Scientist: The target is the bacterial copper chaperone CopZ: MAITEETLKVRGMSCNHCKMAVEKALKNLPGVSGAEVDLAAATVKVTYDPGSTDREKITGAIDRAGYAVVE

The starting binder is a nanobody: EVQLLESGGGLVQPGGSLRLSCAASGRTDSIVVMGWFRQAPGKGREFVATISYLGYSIYYGDSVKGRFTISRDNSKNTAYLQMNSLRAEDTAVYYCAAAFRLSDDPYDESEYNYWGQGTQVTVSS

The predicted pose of the binder on its target:
Amino acid sequence: MAITEETLKVRGMSCNHCKMAVEKALKNLPGVSGAEVDLAAATVKVTYDPGSTDREKITGAIDRAGYAVVE
Amino acid sequence: EVQLLESGGGLVQPGGSLRLSCAASGRTDSIVVMGWFRQAPGKGREFVATISYLGYSIYYGDSVKGRFTISRDNSKNTAYLQMNSLRAEDTAVYYCAAAFRLSDDPYDESEYNYWGQGTQVTVSS
Repeated sequence: MAITEETLKVRGMSCNHCKMAVEKALKNLPGVSGAEVDLAAATVKVTYDPGSTDREKITGAIDRAGYAVVE
Repeated sequence: EVQLLESGGGLVQPGGSLRLSCAASGRTDSIVVMGWFRQAPGKGREFVATISYLGYSIYYGDSVKGRFTISRDNSKNTAYLQMNSLRAEDTAVYYCAAAFRLSDDPYDESEYNYWGQGTQVTVSS
């Protein structure tokens, strides 16, 4: 499977601390090679191997970090 | 802005069950966390339960663990508290609370942005 890139809308990210926490949580998830939060857009761009992880695991990691994927 | 409306309170016998509901309205797109606190007469507000948006993080107060279950239905912007094996010490006004994100200290009422008016639960034989 080719590496996949998705952009997710996320509630609750209000500052650089929130950005760092979300990016760290996603980068620690097996199969994720990139995570970039855009605070102004309230989005996260995630690069991952769909053979190793999936959108559900990614949204779960964000939820456990205290934020909400809404799309 | 955000309004929270509790329902489902009432009088119940010890050992009985009740299910509380909390419906959020208004700018519900700002809500990430929903939870419950309670206040017995003459006491401070006590943490009961909180749930993250997708439910991957759920916390309970020590006094209710194993008896109460929090859940939510995001399509209805509603949280639920299933209360089983009720005891006299569970008698309190139960408040719904909501927050913009899950804090590192979900037990602290100061971490919650919106509050309901409360619903009375009375456990008495």

How does it sit, numbering each chain sequentially rather than by an antibody scheme?

Colleague: The structures and binding outcomes all come from computational prediction, not measurement. In the binder's CDR1, the backbones of Thr28, Asp29 and Ile31 hydrogen-bond to target Arg11, while Val32 rests against target Arg11, Tyr67 and Ala68. CDR2 surrounds target Asp63, a helix residue, bonding to it through Ser52 and the backbones of Tyr53, Leu54 and Tyr56. In CDR3, Arg101 lies against target Cys18 and Tyr67, and Leu102 pairs backbones with target Gly66.

Scientist: With the binder changes Y53E and L54H, is binding tightened or loosened?

Colleague: Greatly loosened, by the look of the prediction. Binder Tyr53 covered target Arg11, Ala68 and Val70, and Leu54 met target Thr59 and Asp63. The variant has no reliable placement. Polar replacements probably suit that largely nonpolar packing poorly, though neither can be blamed alone.

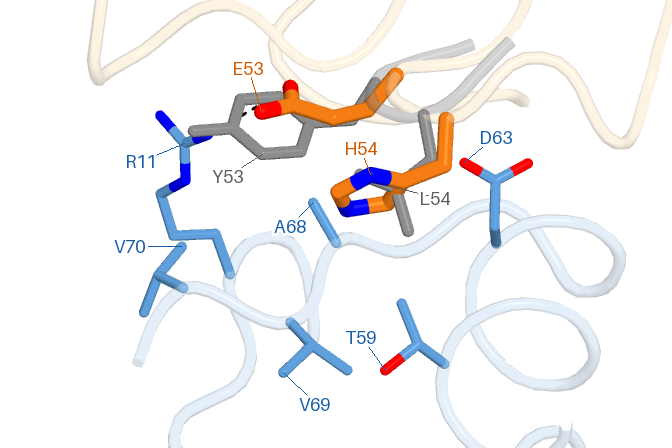
Y53E and L54H near target Arg11, Asp63 and Val70, with old side chains gray, new ones orange and target residues blue. Throughout, dashed lines are the polar contacts of just the one model drawn; the text follows the consensus of the predictions, so the two can differ.

Scientist: I'm curious whether L54Y leaves the target bound more firmly than the starting design does.

Colleague: Yes, far more firmly, as modelled. Tyrosine keeps leucine's contacts with target Thr59 and Asp63 and also reaches Val69, both touching it and hydrogen-bonding to its backbone. This becomes the baseline, the best design so far, on which further changes are made.

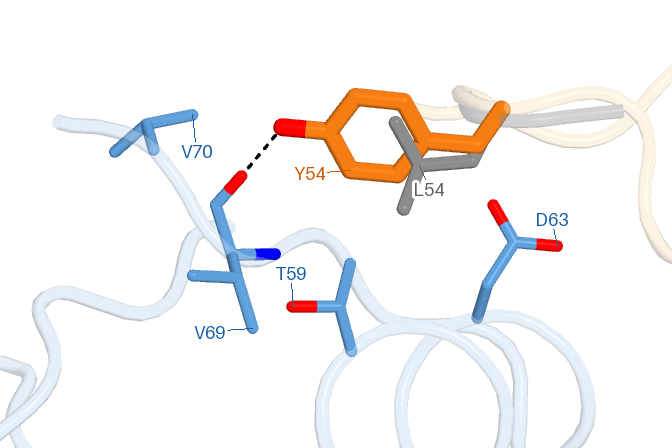
L54Y beside target Thr59, Asp63 and Val69.

Scientist: How does Y54L with S57N stack up against the baseline?

Colleague: Far behind it in predicted binding, with no dependable pose. Restoring leucine removes the ring that reached target Val69. Binder Ser57 only grazed target Asp63 and Arg64, but the starting design docked with leucine, so the asparagine probably adds harm.

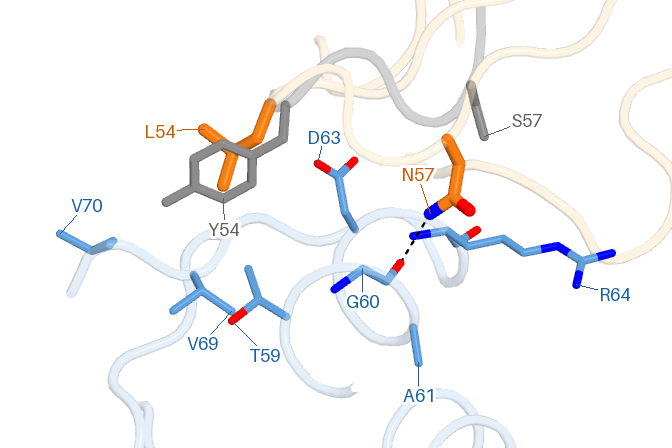
Y54L and S57N near target Asp63, Arg64 and Val69.

Scientist: Do V32L and F100T tighten or loosen binding?

Colleague: They are predicted to loosen it sharply. Binder Val32 nestled among target Arg11, Tyr67 and Ala68, while Phe100 just brushed target Gly12. No convincing complex emerges. Leucine may be too long for valine's place, although the threonine could contribute.

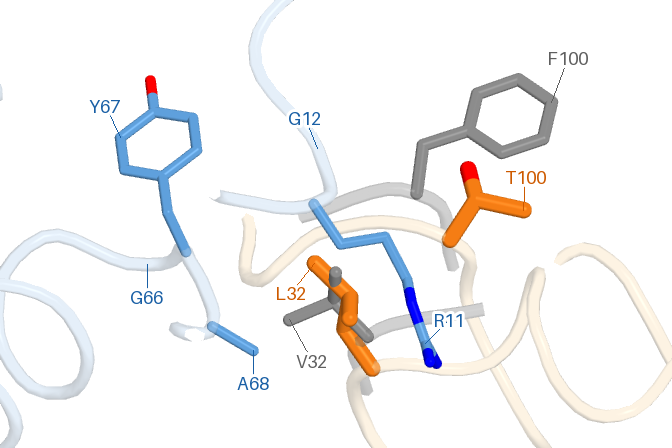
V32L and F100T near target Arg11, Gly12 and Tyr67.

Scientist: Does Y54F hold the target more firmly than the baseline?

Colleague: No, much less firmly, in the prediction. Phenylalanine still lies against target Thr59, Asp63 and Val69, but lacks the hydroxyl and loses the hydrogen bond to Val69's backbone. That bond appears to supply much of tyrosine's advantage.

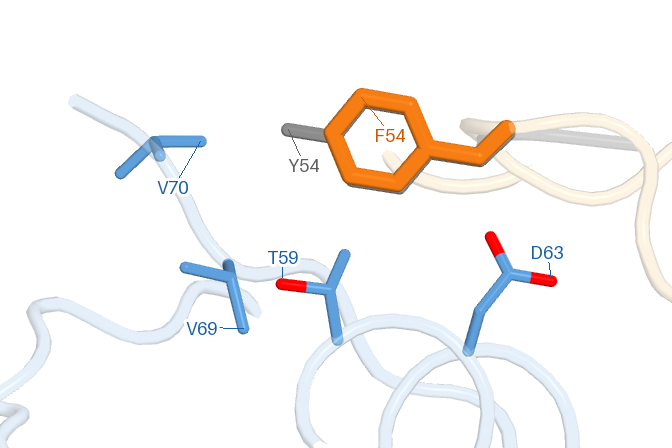
Y54F beside target Thr59, Asp63 and Val69.

Scientist: Where does V32I with V33P stand?

Colleague: Far behind on computed binding. Binder Ile32 keeps valine's partners, and position 33 has no lasting contact either way. Elsewhere, binder Thr28 loses its bond to target Arg11, Tyr53 leaves target Val70, and Arg101 leaves target Cys18. Proline's rigidity or isoleucine's bulk may shift the loops.

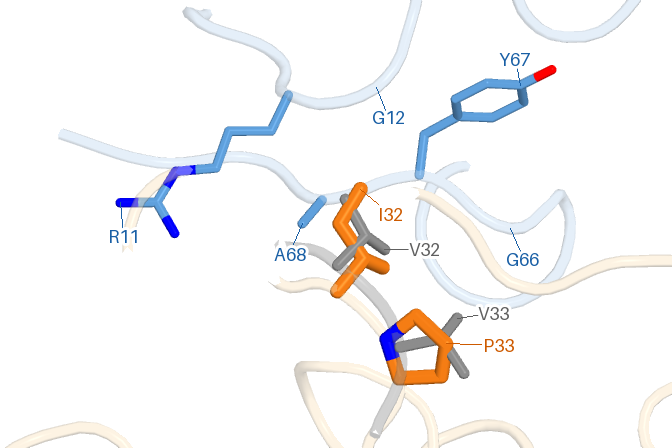
V32I and V33P near target Arg11, Tyr67 and Ala68.

Scientist: With V32A and S57K, is binding tighter or looser?

Colleague: Much looser, the prediction suggests, and the pose becomes uncertain. Alanine may underfill the space among target Arg11, Tyr67 and Ala68, while lysine brings positive charge near target Arg64. Either could be responsible.

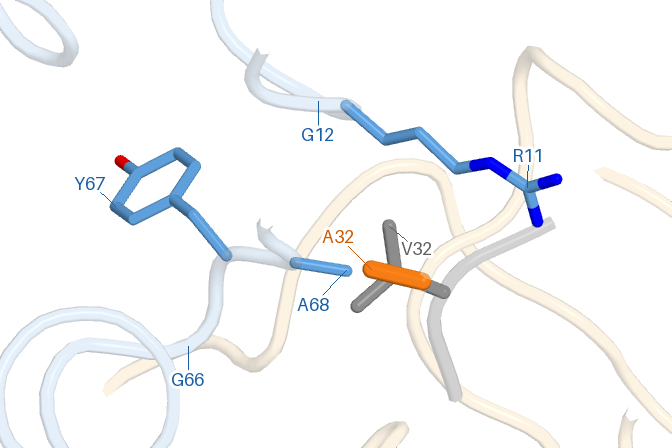
V32A beside target Arg11, Tyr67 and Ala68.

Scientist: I'd like your insight on whether R101I with L102D gives a firmer hold.

Colleague: No, a far weaker one is expected, without a trustworthy pose. Binder Arg101 lay along target Cys18 and Tyr67, and Leu102 against target Gly66. Isoleucine lacks arginine's reach and aspartate is costly to bury, so both plausibly disturb this edge.

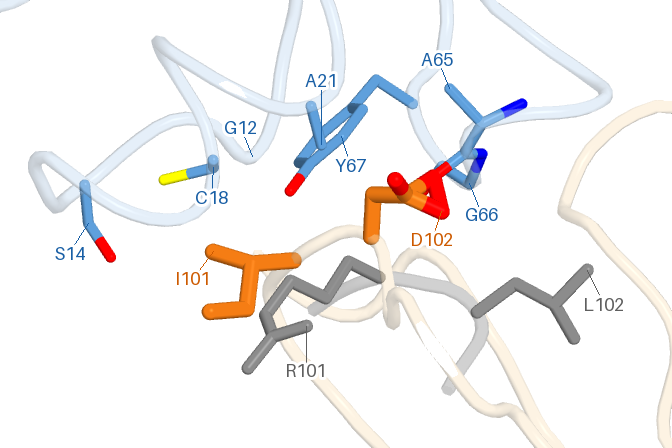
R101I and L102D near target Cys18, Gly66 and Tyr67.

Scientist: How does Y54N compare with the baseline?

Colleague: Its predicted binding is far behind. Asparagine still hydrogen-bonds to target Val69's backbone but no longer packs against that residue. Binder Ser57 gains a backbone bond to target Asp63, and binder Arg101 loses target Cys18. Apparently the bond to Val69 is insufficient without the ring.

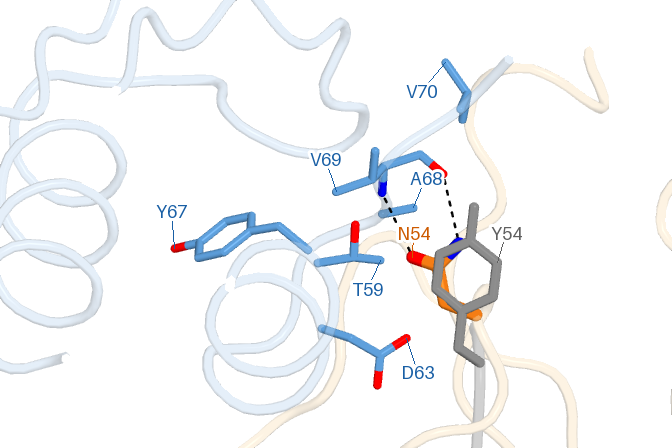
Y54N beside target Thr59, Asp63 and Val69.

Scientist: Is binding tightened or loosened by S52E and Y56M?

Colleague: Loosened a great deal, as computed, with no settled placement. Binder Ser52 hydrogen-bonded to target Asp63, and Tyr56 covered target Gly60 and Asp63. Glutamate would put one negative charge beside another, though losing the aromatic ring may matter too.

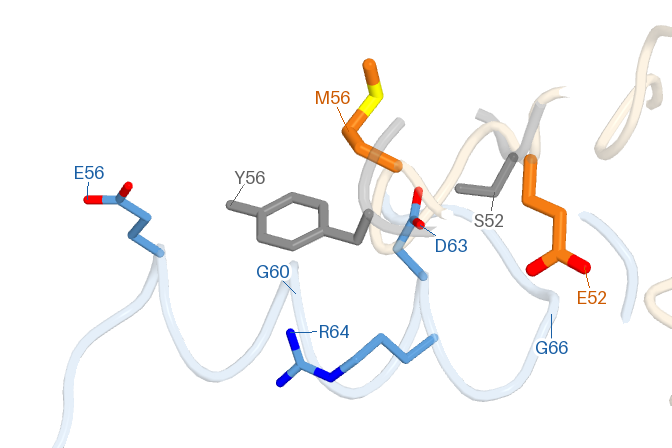
S52E and Y56M overlaid on the earlier design's pose, near target Gly60 and Asp63.

Scientist: Does E111A leave the target more firmly bound?

Colleague: Yes, more firmly, according to the prediction, and it joins the baseline. Neither glutamate nor alanine at this CDR3 position touches the target consistently, so the contacts don't explain the gain.

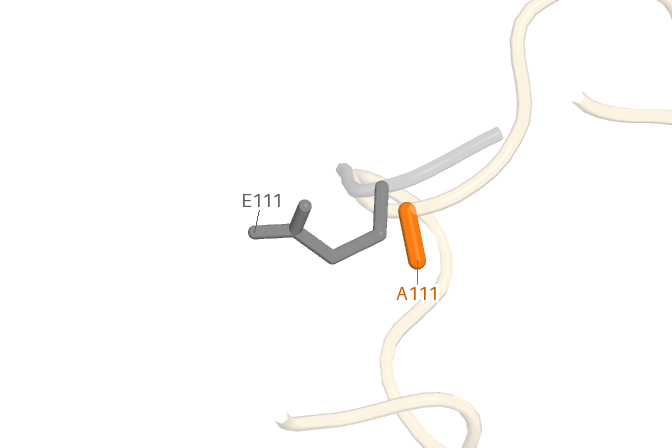
E111A, with no target residue close enough to draw.

Scientist: How does Y53D stack up?

Colleague: Far behind in modelled binding, and it cannot be placed reliably. In the baseline, binder Tyr53 rests on target Ala68 and Val70 while its backbone bonds to Asp63. Aspartate probably sacrifices that nonpolar cover and may repel target Asp63.

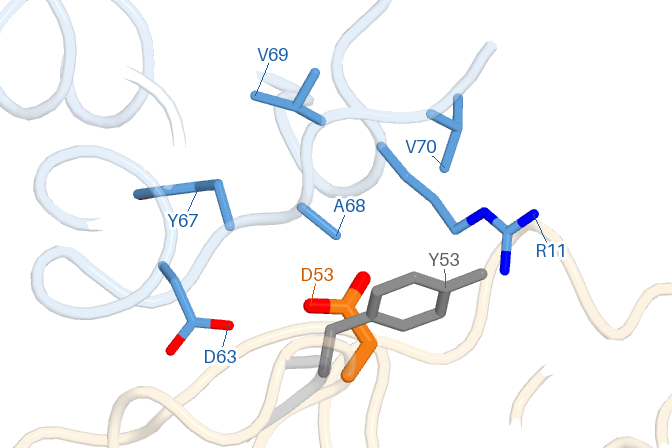
Y53D overlaid on the earlier design's pose, near target Asp63, Ala68 and Val70.

Scientist: With S52L, does binding tighten or loosen?

Colleague: It loosens greatly in the prediction, leaving no clear pose. Leucine's side chain cannot replace serine's hydrogen bond to target Asp63, and its bulk may crowd the binder loop around that carboxylate.

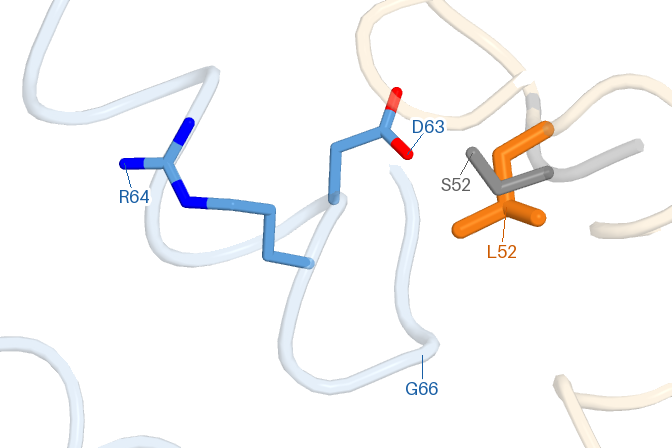
S52L beside target Asp63, Arg64 and Gly66.

Scientist: I wonder whether S52Q binds more firmly than the baseline.

Colleague: No, it is expected to bind far less firmly, and its placement is unresolved. Glutamine can donate hydrogen bonds, so polarity alone seems insufficient. Serine's small size probably matters so close to target Asp63.

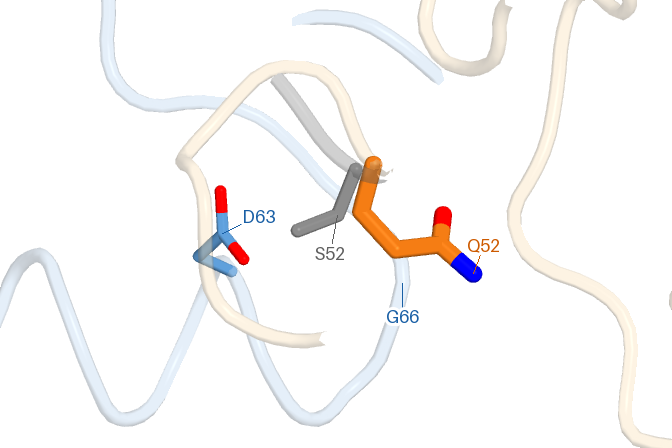
S52Q overlaid on the earlier design's pose, near target Asp63 and Gly66.

Scientist: How does S30T with R101Q fare against the baseline?

Colleague: Behind it on predicted binding. Binder position 30 skims target Arg11 either way, while Gln101 keeps target Tyr67 but loses Cys18. That points toward the shorter side chain at 101, without isolating it.

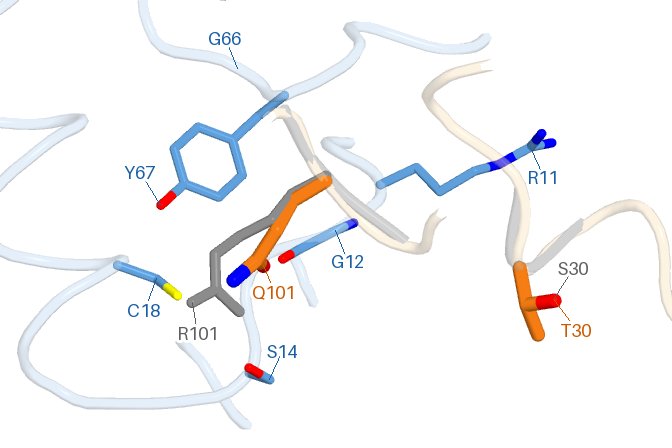
S30T and R101Q near target Arg11, Cys18 and Tyr67.

Scientist: Do Y53N and F100H tighten the hold or loosen it?

Colleague: The computed hold is far looser, with no credible docking. Asparagine probably cannot cover target Ala68 and Val70 as binder Tyr53 did. Binder Phe100 had only a glancing contact with target Gly12, though its replacement may contribute.

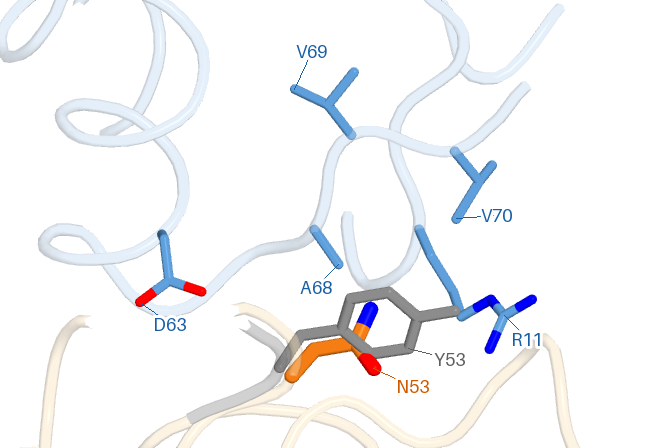
Y53N overlaid on the earlier design's pose, near target Asp63, Ala68 and Val70.

Scientist: Is the target bound more firmly with S30E and F100K?

Colleague: Yes, more firmly, as predicted, and both enter the baseline. Binder Ser30 grazed target Arg11, whereas Glu30 has no persistent contact. Binder Lys100 brushes target Gly12 as phenylalanine did. Longer-range electrostatics might help, but the contacts neither explain the gain nor credit either change.

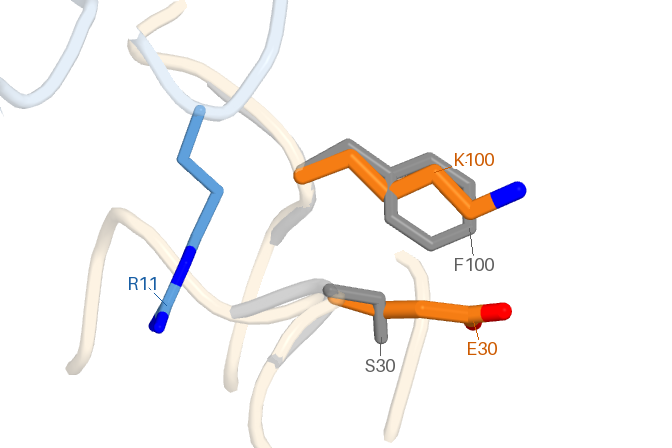
S30E and F100K with target Arg11.

Scientist: Where does Y54R stand against that baseline?

Colleague: Far behind in expected binding. Arginine keeps the bonds to target Asp63 and Val69's backbone but loses the packing against Val69. As with asparagine, a donor without the ring seems inadequate.

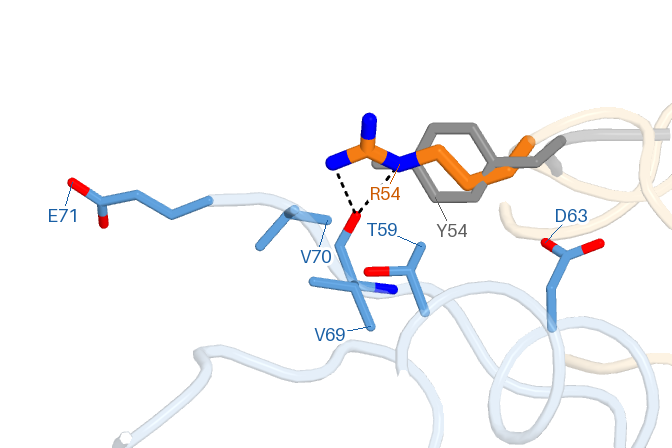
Y54R beside target Thr59, Asp63 and Val69.

Scientist: With R101K, is binding tightened or loosened?

Colleague: Loosened, going by the prediction. In this baseline, binder Arg101 also hydrogen-bonds to target Ser14 and the backbone of Gly12. Lysine stays against target Cys18 and Tyr67 but makes neither bond, and binder Tyr54 loses its packing against target Val69. Arginine's branched, hydrogen-bonding tip seems to matter beyond its charge.

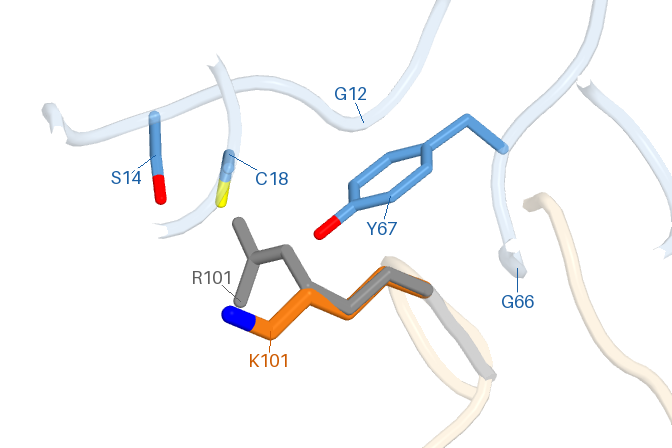
R101K beside target Gly12, Ser14, Cys18 and Tyr67.

Scientist: Which design comes out best overall?

Colleague: The one carrying S30E, L54Y, F100K and E111A, with a confidently modelled interface and far better predicted binding than the start: EVQLLESGGGLVQPGGSLRLSCAASGRTDEIVVMGWFRQAPGKGREFVATISYYGYSIYYGDSVKGRFTISRDNSKNTAYLQMNSLRAEDTAVYYCAAAKRLSDDPYDESAYNYWGQGTQVTVSS

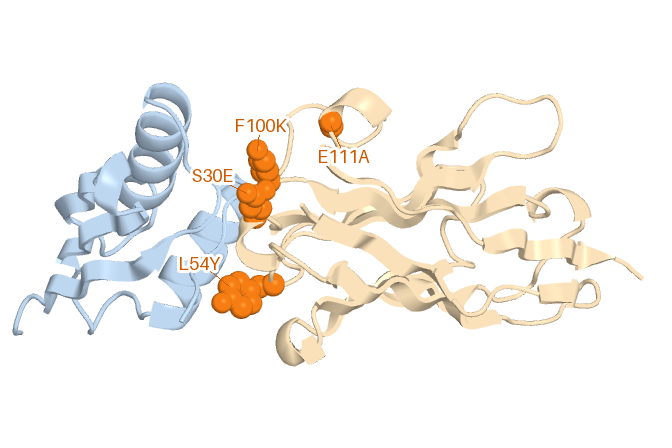
The whole final complex, with the target pale blue, the binder pale orange and side chains that differ from the start as orange spheres.

Scientist: What does this target want from a binder?

Colleague: The predictions favor a CDR2 that surrounds target Asp63 with backbone hydrogen bonds and a small donor, Ser52. They favor tyrosine at binder position 53 to cover target Ala68 and Val70, and at 54, where it alone among the residues tried both packs against target Val69 and bonds to its backbone.

On either side, they favor keeping the CDR1 backbone on target Arg11 and binder Arg101 reaching target Gly12, Ser14, Cys18 and Tyr67. The binder's compact Val32, aromatic Tyr56 and nonpolar Leu102 also carry contacts, though they were only changed in pairs. The predictions argue against bulk at 52, acidic residues near target Asp63, and giving up either the ring or the hydroxyl at 54. Peripheral binder positions 30, 100 and 111 leave room for gains that direct contacts don't explain.